The target is a YDG domain-containing protein from Diabrotica, or possibly one domain of it.

Target sequence: MRFKSRYQLSAAGVHRPLLNFVHAGRDESAFSIILQGNNKMDCGDEFFYVCDDMYKKARARYEAEGNKGMITVALTGNNLALARSCYAELNPRGAQSAQDWQAGLPVRVVRCPHKKQESTVSPNDGYRYDGIYKVVSYTVDVSEGFPVYSFFLRRDDPEPAPWHENGIEYNVIVSILNSQ

Starting nanobody, numbered sequentially along the chain: EVQLLESGGGLVQAGDSLRLSCAASGRDVGMHAMGWFRQAPGKEREFVAAITAVLGNTYYADSVKGRFTISRDNAKNTVYLQMNSLKPEDTAIYYCAASPVFDFENYYSESAFDYWGQGTQVTVSS

This is the structural model for those sequences.
Amino acid sequence: MRFKSRYQLSAAGVHRPLLNFVHAGRDESAFSIILQGNNKMDCGDEFFYVCDDMYKKARARYEAEGNKGMITVALTGNNLALARSCYAELNPRGAQSAQDWQAGLPVRVVRCPHKKQESTVSPNDGYRYDGIYKVVSYTVDVSEGFPVYSFFLRRDDPEPAPWHENGIEYNVIVSILNSQ
Amino acid sequence: EVQLLESGGGLVQAGDSLRLSCAASGRDVGMHAMGWFRQAPGKEREFVAAITAVLGNTYYADSVKGRFTISRDNAKNTVYLQMNSLKPEDTAIYYCAASPVFDFENYYSESAFDYWGQGTQVTVSS
Repeated sequence: MRFKSRYQLSAAGVHRPLLNFVHAGRDESAFSIILQGNNKMDCGDEFFYVCDDMYKKARARYEAEGNKGMITVALTGNNLALARSCYAELNPRGAQSAQDWQAGLPVRVVRCPHKKQESTVSPNDGYRYDGIYKVVSYTVDVSEGFPVYSFFLRRDDPEPAPWHENGIEYNVIVSILNSQ
Repeated sequence: EVQLLESGGGLVQAGDSLRLSCAASGRDVGMHAMGWFRQAPGKEREFVAAITAVLGNTYYADSVKGRFTISRDNAKNTVYLQMNSLKPEDTAIYYCAASPVFDFENYYSESAFDYWGQGTQVTVSS
């Protein structure tokens, strides 16, 4: 299912925000995300996700505080919303759902292109709804001197993905992840 | 569950190089942070090196910086420890470790890792 604009995507109820790449209500889990084509860790059925707005906020705060001192981590904003989608007790230092990953809350995933196309599964134009994913785990790593949350999502949707219908097999996707 | 099997240990002379391998199996092993610890006779197990799953950032104990390099080959689900300029004080049993969650504040502790291998002996003679 493909949309030409953010307005059409929002009107269909697939991803309601017109500007933000994460949709979540106050004190709720993430309902949907937009995954841009510049994500080289996107293998279709599985991907790592970093919230762009949260990355920019973390960088701005680190610079405003003089690039000094101990890195402080906290689950706030869209990072907290995505962490709530994981079937695990909230943990600012990361968590995993292990074998219970399918019990997580559903996240609608939309893919779109980027000027710097890195993903092998992103569409060439427009916005494509690619189904329901679950947050399997999340962790904190350091990027350019400040902490960044990374969320691991796995597809949990009974409908075939677009790359499945094109003859792309799950083994090829797993092989790409393992070849990192 | 994750299973880890180290290999590549042996007896070498001071100044030599050695490469350890850790074969990992189990669900989502490619998504795990991986580490190496070592334990010399009569000493506590100590951190050597770690590599994160997402960014591939590496972390090293001060005693091995510049001499040891951790790397991973996700196609083979294998993590490596390249040990150059070996010294007698590097003599230890080397253990591979894994965790789906990397603790950037506590990665030097055994408690930061959930899964462990059986270890491989490295002996460095003078």

All structures and effects here are computed, and none has been confirmed by experiment.

## Two CDRs at once

What does R27→Q + T52→Y do to the starting nanobody?

The predicted effect is negative, so the starting sequence remains the current lead. Binder R27, in CDR1, lies near the like-charged target R154, while T52, in CDR2, hydrogen-bonds to target D141 and packs against it. The variant has no reliable placement. Tyrosine may be too large for threonine's spot, but neither substitution is tested alone.

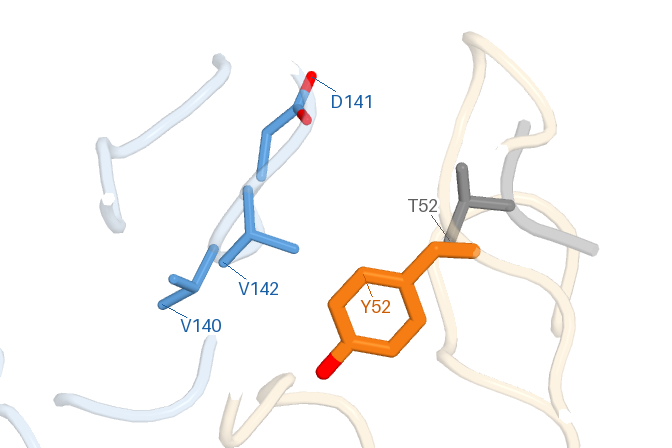
T52→Y beside target V140, D141 and V142, with the old side chain gray, the new one orange and target residues blue. Dashes in these pictures mark polar contacts in a single prediction; the text follows the consensus of the predictions, so the two can differ.

## Positions 55, 103 and 104

How does L55→Q + D103→Y + F104→S fare?

The calculation disfavors it, and the lead stands. Binder L55 rests on target D141. In CDR3, D103 forms a salt bridge with target R93, and F104 lies against target I71, V73, V140 and V142. Removing both the charge and the ring could explain why no dependable pose emerges.

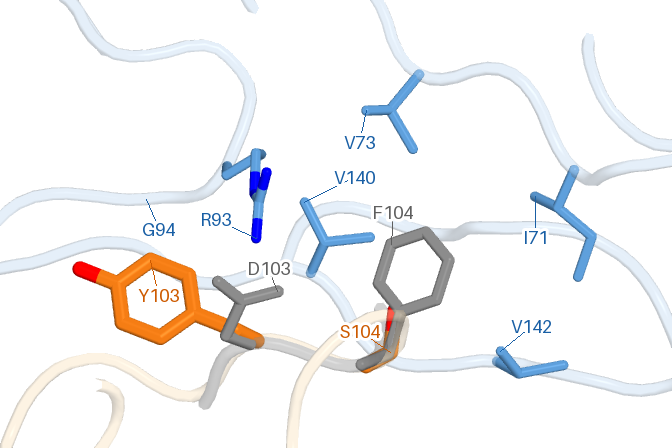
D103→Y + F104→S laid onto the earlier pose, near target I71, V73, R93 and V140.

## Lysines in CDR3

What happens with V101→K + D103→K?

This pair is predicted to be damaging and is dropped. Binder V101 sits against the target's G94, A95 and Q96 loop, near the bridge from D103 to target R93. The new pose is uncertain, but two positive side chains beside an arginine would plausibly replace attraction with repulsion.

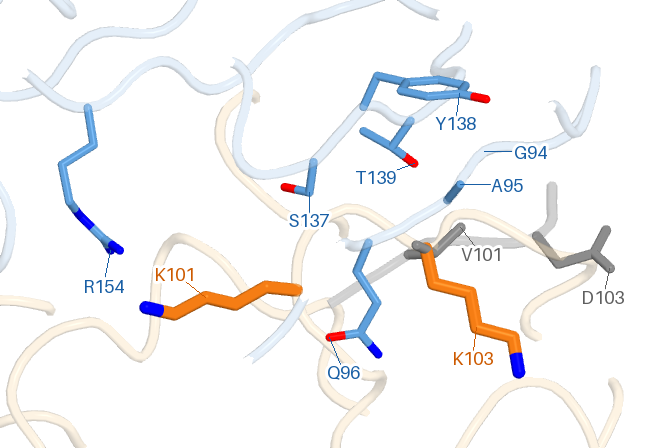
V101→K + D103→K laid onto the earlier pose, near target G94, A95, Q96 and T139.

## Position 57

Can the binder take N57→L?

The predicted effect is negative, and asparagine stays. In CDR2, N57 hydrogen-bonds to target D141 and to the backbone of target V142. Leucine is similar in size, but its side chain can make neither bond, and the variant cannot be placed with confidence. As this substitution comes alone, it suggests that the polar group matters.

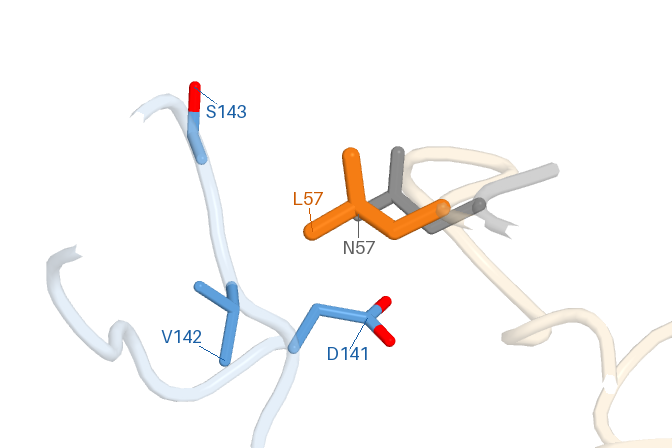
N57→L beside target D141, V142 and S143.

## A ring in CDR1

What comes of M31→Y?

The calculation favors it, making this design the current lead. Binder M31 packs against target F48 and F152. Tyrosine keeps both partners, reaches target M41 and E46, and hydrogen-bonds to the M41 backbone. A broad ring with a polar tip seems well suited to this aromatic patch and its edge.

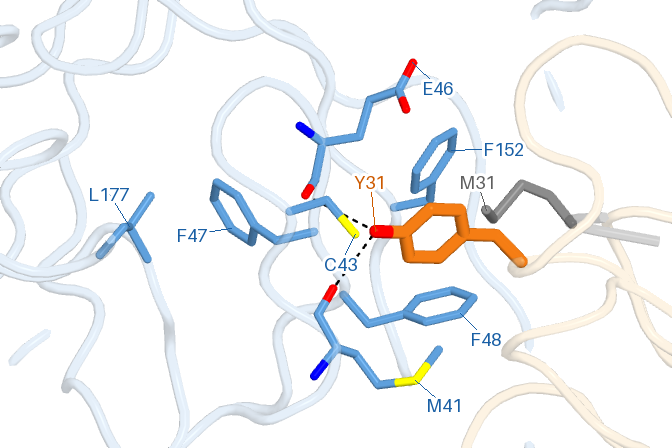
M31→Y among target M41, E46, F48 and F152.

## Similar chemistry in CDR3

How does the lead respond to D103→E + F104→L?

The pair is predicted to be severely damaging and is discarded. Binder D103 pairs with target R93, and F104 covers target I71, V73 and V140. Although the substitutions preserve negative charge and hydrophobicity, no trustworthy pose results. Side-chain length or shape may matter here, though the two effects cannot be separated.

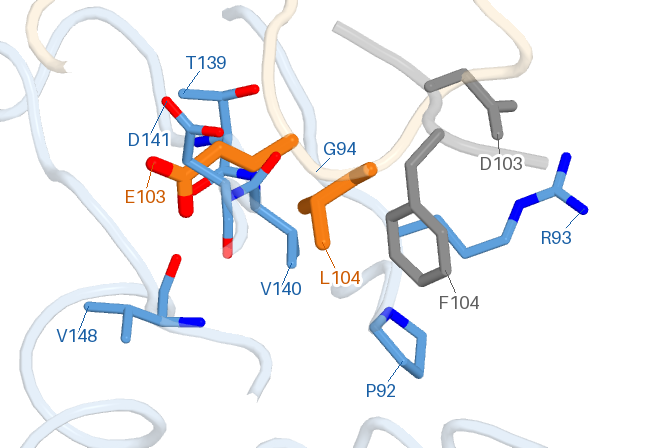
D103→E + F104→L laid onto the earlier pose, near target R93, T139 and V140.

## A hydroxyl and a charge

What is the effect of F104→Y + N106→R?

The predicted effect is strongly positive, and both substitutions join the current lead. Binder Y104 keeps target V73 and V140, gives up I71, and adds D141, V142 and P147. Binder residues 102 and 104 both gain backbone hydrogen bonds to target V140. Binder N106 has no stable partner, whereas R106 lies against target R93 despite their like charges. A better seating of CDR3 along the target strand may explain the gain, but neither substitution can be credited alone.

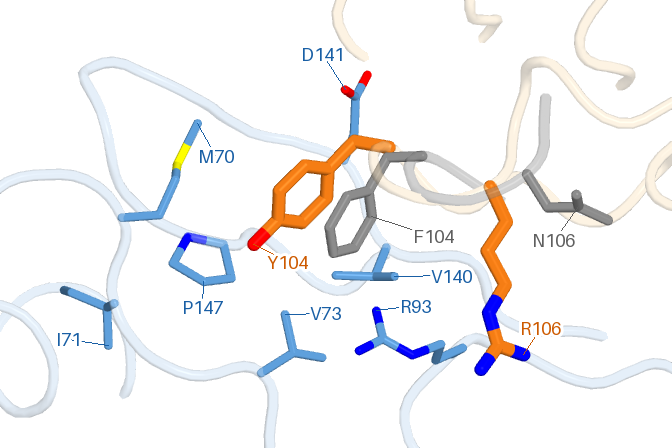
F104→Y + N106→R near target V73, R93, V140, D141 and P147.

## Position 33

Does A33→S make a difference?

It is disfavored by the calculation, so alanine is retained. Neither residue makes a lasting target contact at this CDR1 position, and elsewhere binder L55 picks up target S143. The contacts do not explain the decline.

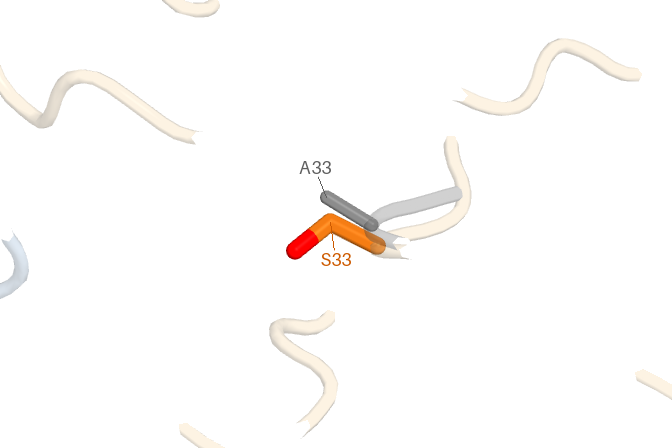
A33→S, with no target residue close enough to be drawn.

## Charges in CDR2 and CDR3

Where does V54→K + Y104→E + D114→Y leave the binder?

The predicted effect is strongly negative, and the lead is unchanged. Binder V54 nestles against target M41, F48 and S150, Y104 covers the surface around target V140 and P147, and D114 hydrogen-bonds to target Q96. The variant finds no convincing pose, possibly because it puts charges on two largely nonpolar patches.

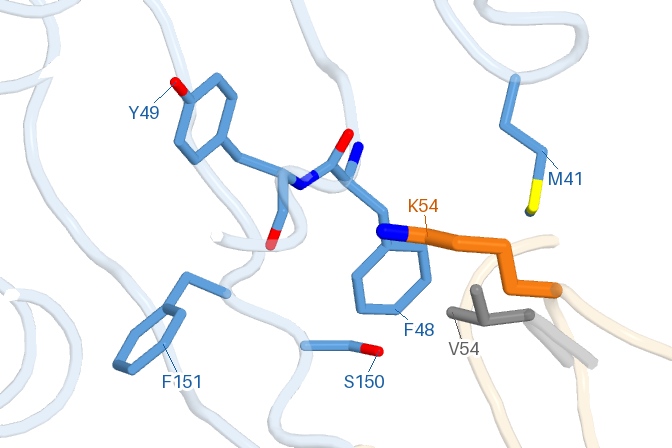
V54→K laid onto the earlier pose, near target M41, F48 and S150.

## Two serines and a phenylalanine

What follows from G30→S + L55→F + A112→S?

The combination is predicted to be advantageous and becomes the current lead. Binder L55 touches target D141 and V148. F55 keeps these, extends to target V142 and S143, and bonds to D141 through its own backbone. Binder S30 only grazes the target, and position 112 has no steady contact before or after. Meanwhile binder Y31 trades its bond to target M41 for one to Q96 and gains V136 and S137. The larger ring at 55 is a plausible, unproven source of the improvement.

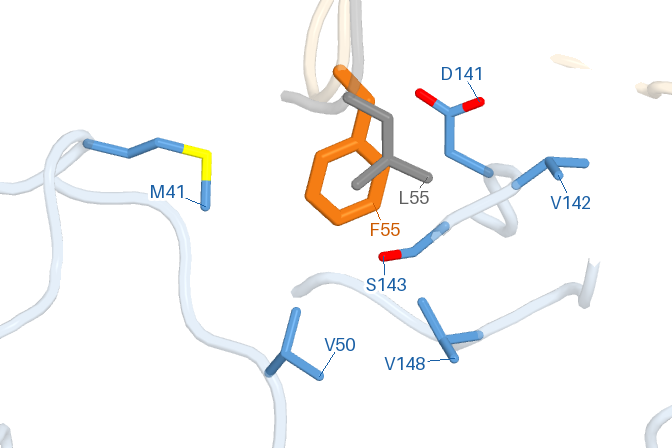
L55→F beside target D141, V142, S143 and V148.

## More nonpolar bulk

How does D28→F + V54→I turn out?

The calculation strongly disfavors it, and neither substitution is kept. Binder F28 gains packing on target C43, E46, F48 and F152 but forfeits the salt bridge from D28 to target R154. The pose shifts, and of V54's target partners M41, F48, D141 and S150, isoleucine retains only D141. The new packing apparently cannot repay what is displaced.

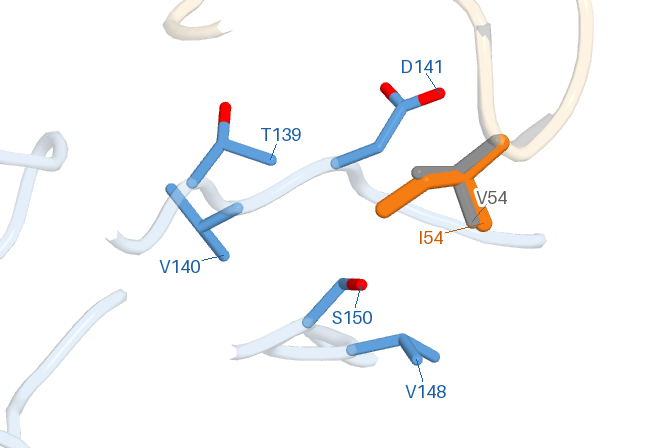
V54→I, with the old binder laid onto the new pose, near target T139, D141 and S150.

## A substitution in each CDR

What does R27→P + F55→V + R106→T bring?

Heavy damage is predicted, so the lead holds. Binder R27 packs on target R154 and bonds to it through its backbone, F55 spreads over target D141, V142, S143 and V148, and R106 now just brushes target R93. The new pose is unreliable. Proline may distort CDR1, and valine would probably cover less than phenylalanine.

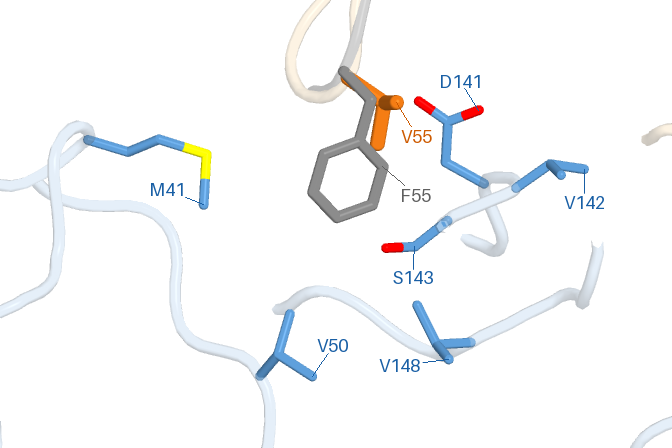
F55→V laid onto the earlier pose, near target D141, V142, S143 and V148.

## Positions 28, 102 and 104

How is D28→G + F102→Y + Y104→L received?

Its predicted effect is markedly negative, and it is set aside. Binder G28 loses the salt bridge to target R154. Binder Y102 preserves F102's backbone bond to target T139. Binder L104 touches target V140 and D141, giving up tyrosine's contacts with M70 and P147. The changes at 28 and 104 look the likelier causes.

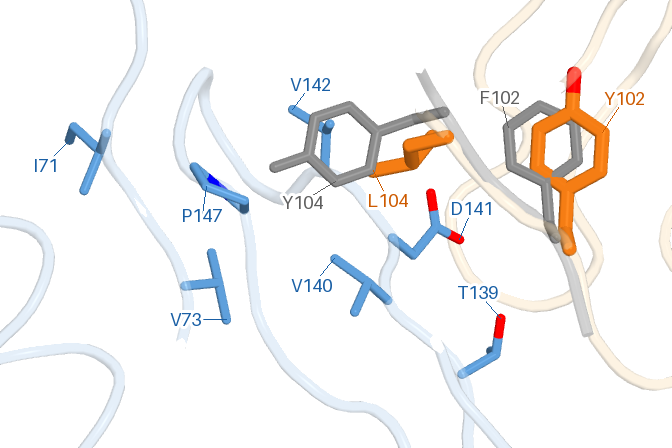
F102→Y + Y104→L near target V73, T139, V140 and P147.

## Proline and serine

What is the result of H32→P + F55→S?

The design is strongly disfavored by the calculation and goes no further. Binder H32 scarcely reaches target Q96, while P32 packs on target F48 and T139. Binder S55 hydrogen-bonds to target D141 and the V142 backbone, but lacks the ring's packing. The pose moves, separating binder D28 from target R154 and binder Y31 from target F48. The new contacts seem a poor exchange for these losses.

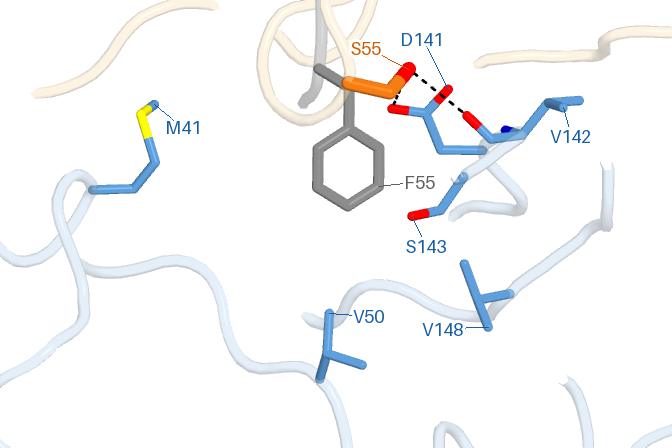
F55→S beside target D141, V142, S143 and V148.

## Two amides and a proline

What about F55→N + D103→N + Y104→P?

This set is predicted to be highly damaging, leaving the lead in place. It removes the binder's ring over target V142 and V148, its aspartate facing target R93, and its ring on target M70, V140 and P147. No credible pose remains, and any of these losses could contribute.

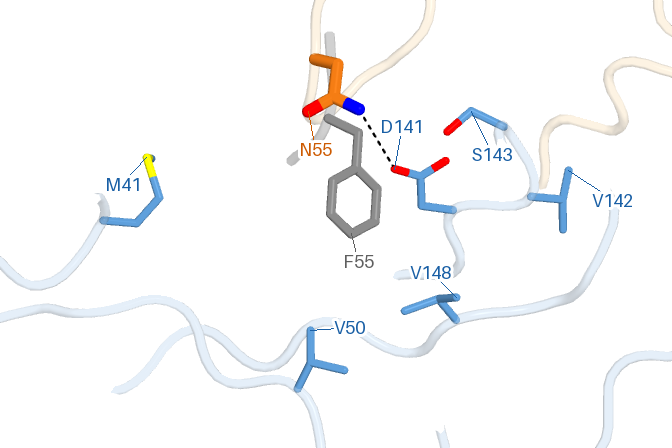
F55→N near target D141, V142, S143 and V148.

## The resulting nanobody

The best design carries G30→S + M31→Y + L55→F + F104→Y + N106→R + A112→S. The calculation strongly favors it over the start and models its interface with confidence.

Final sequence: EVQLLESGGGLVQAGDSLRLSCAASGRDVSYHAMGWFRQAPGKEREFVAAITAVFGNTYYADSVKGRFTISRDNAKNTVYLQMNSLKPEDTAIYYCAASPVFDYERYYSESSFDYWGQGTQVTVSS

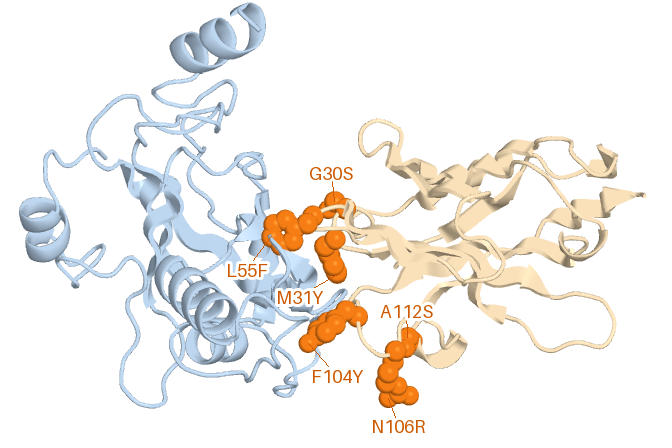
The final complex, with the target pale blue, the binder pale orange and side chains that differ from the start as orange spheres.

The predictions favor aromatic binder side chains at three sites: Y31 on target F48 and F152, F55 over target V142 and V148, and Y104 against target M70, V140 and P147. Only the tyrosine at 31 is supported by a lone substitution. A compact V54 fits beside target M41 and F48, while binder P100, V101 and the backbone of F102 meet the target's G94 to Q96 loop and T139.

Around this packing, the predictions favor small polar binder residues, T52 and N57, at target D141. They also favor acids facing the target's arginines: binder D28 at R154, and D103 and E105 at R93.

Leucine at 57 and serine at 33 are each disfavored alone. On the evidence of combined substitutions, it also seems best to avoid removing the rings at 55 and 104, replacing the aspartates at 28 and 103, putting charges on the nonpolar patches, or introducing prolines at the interface.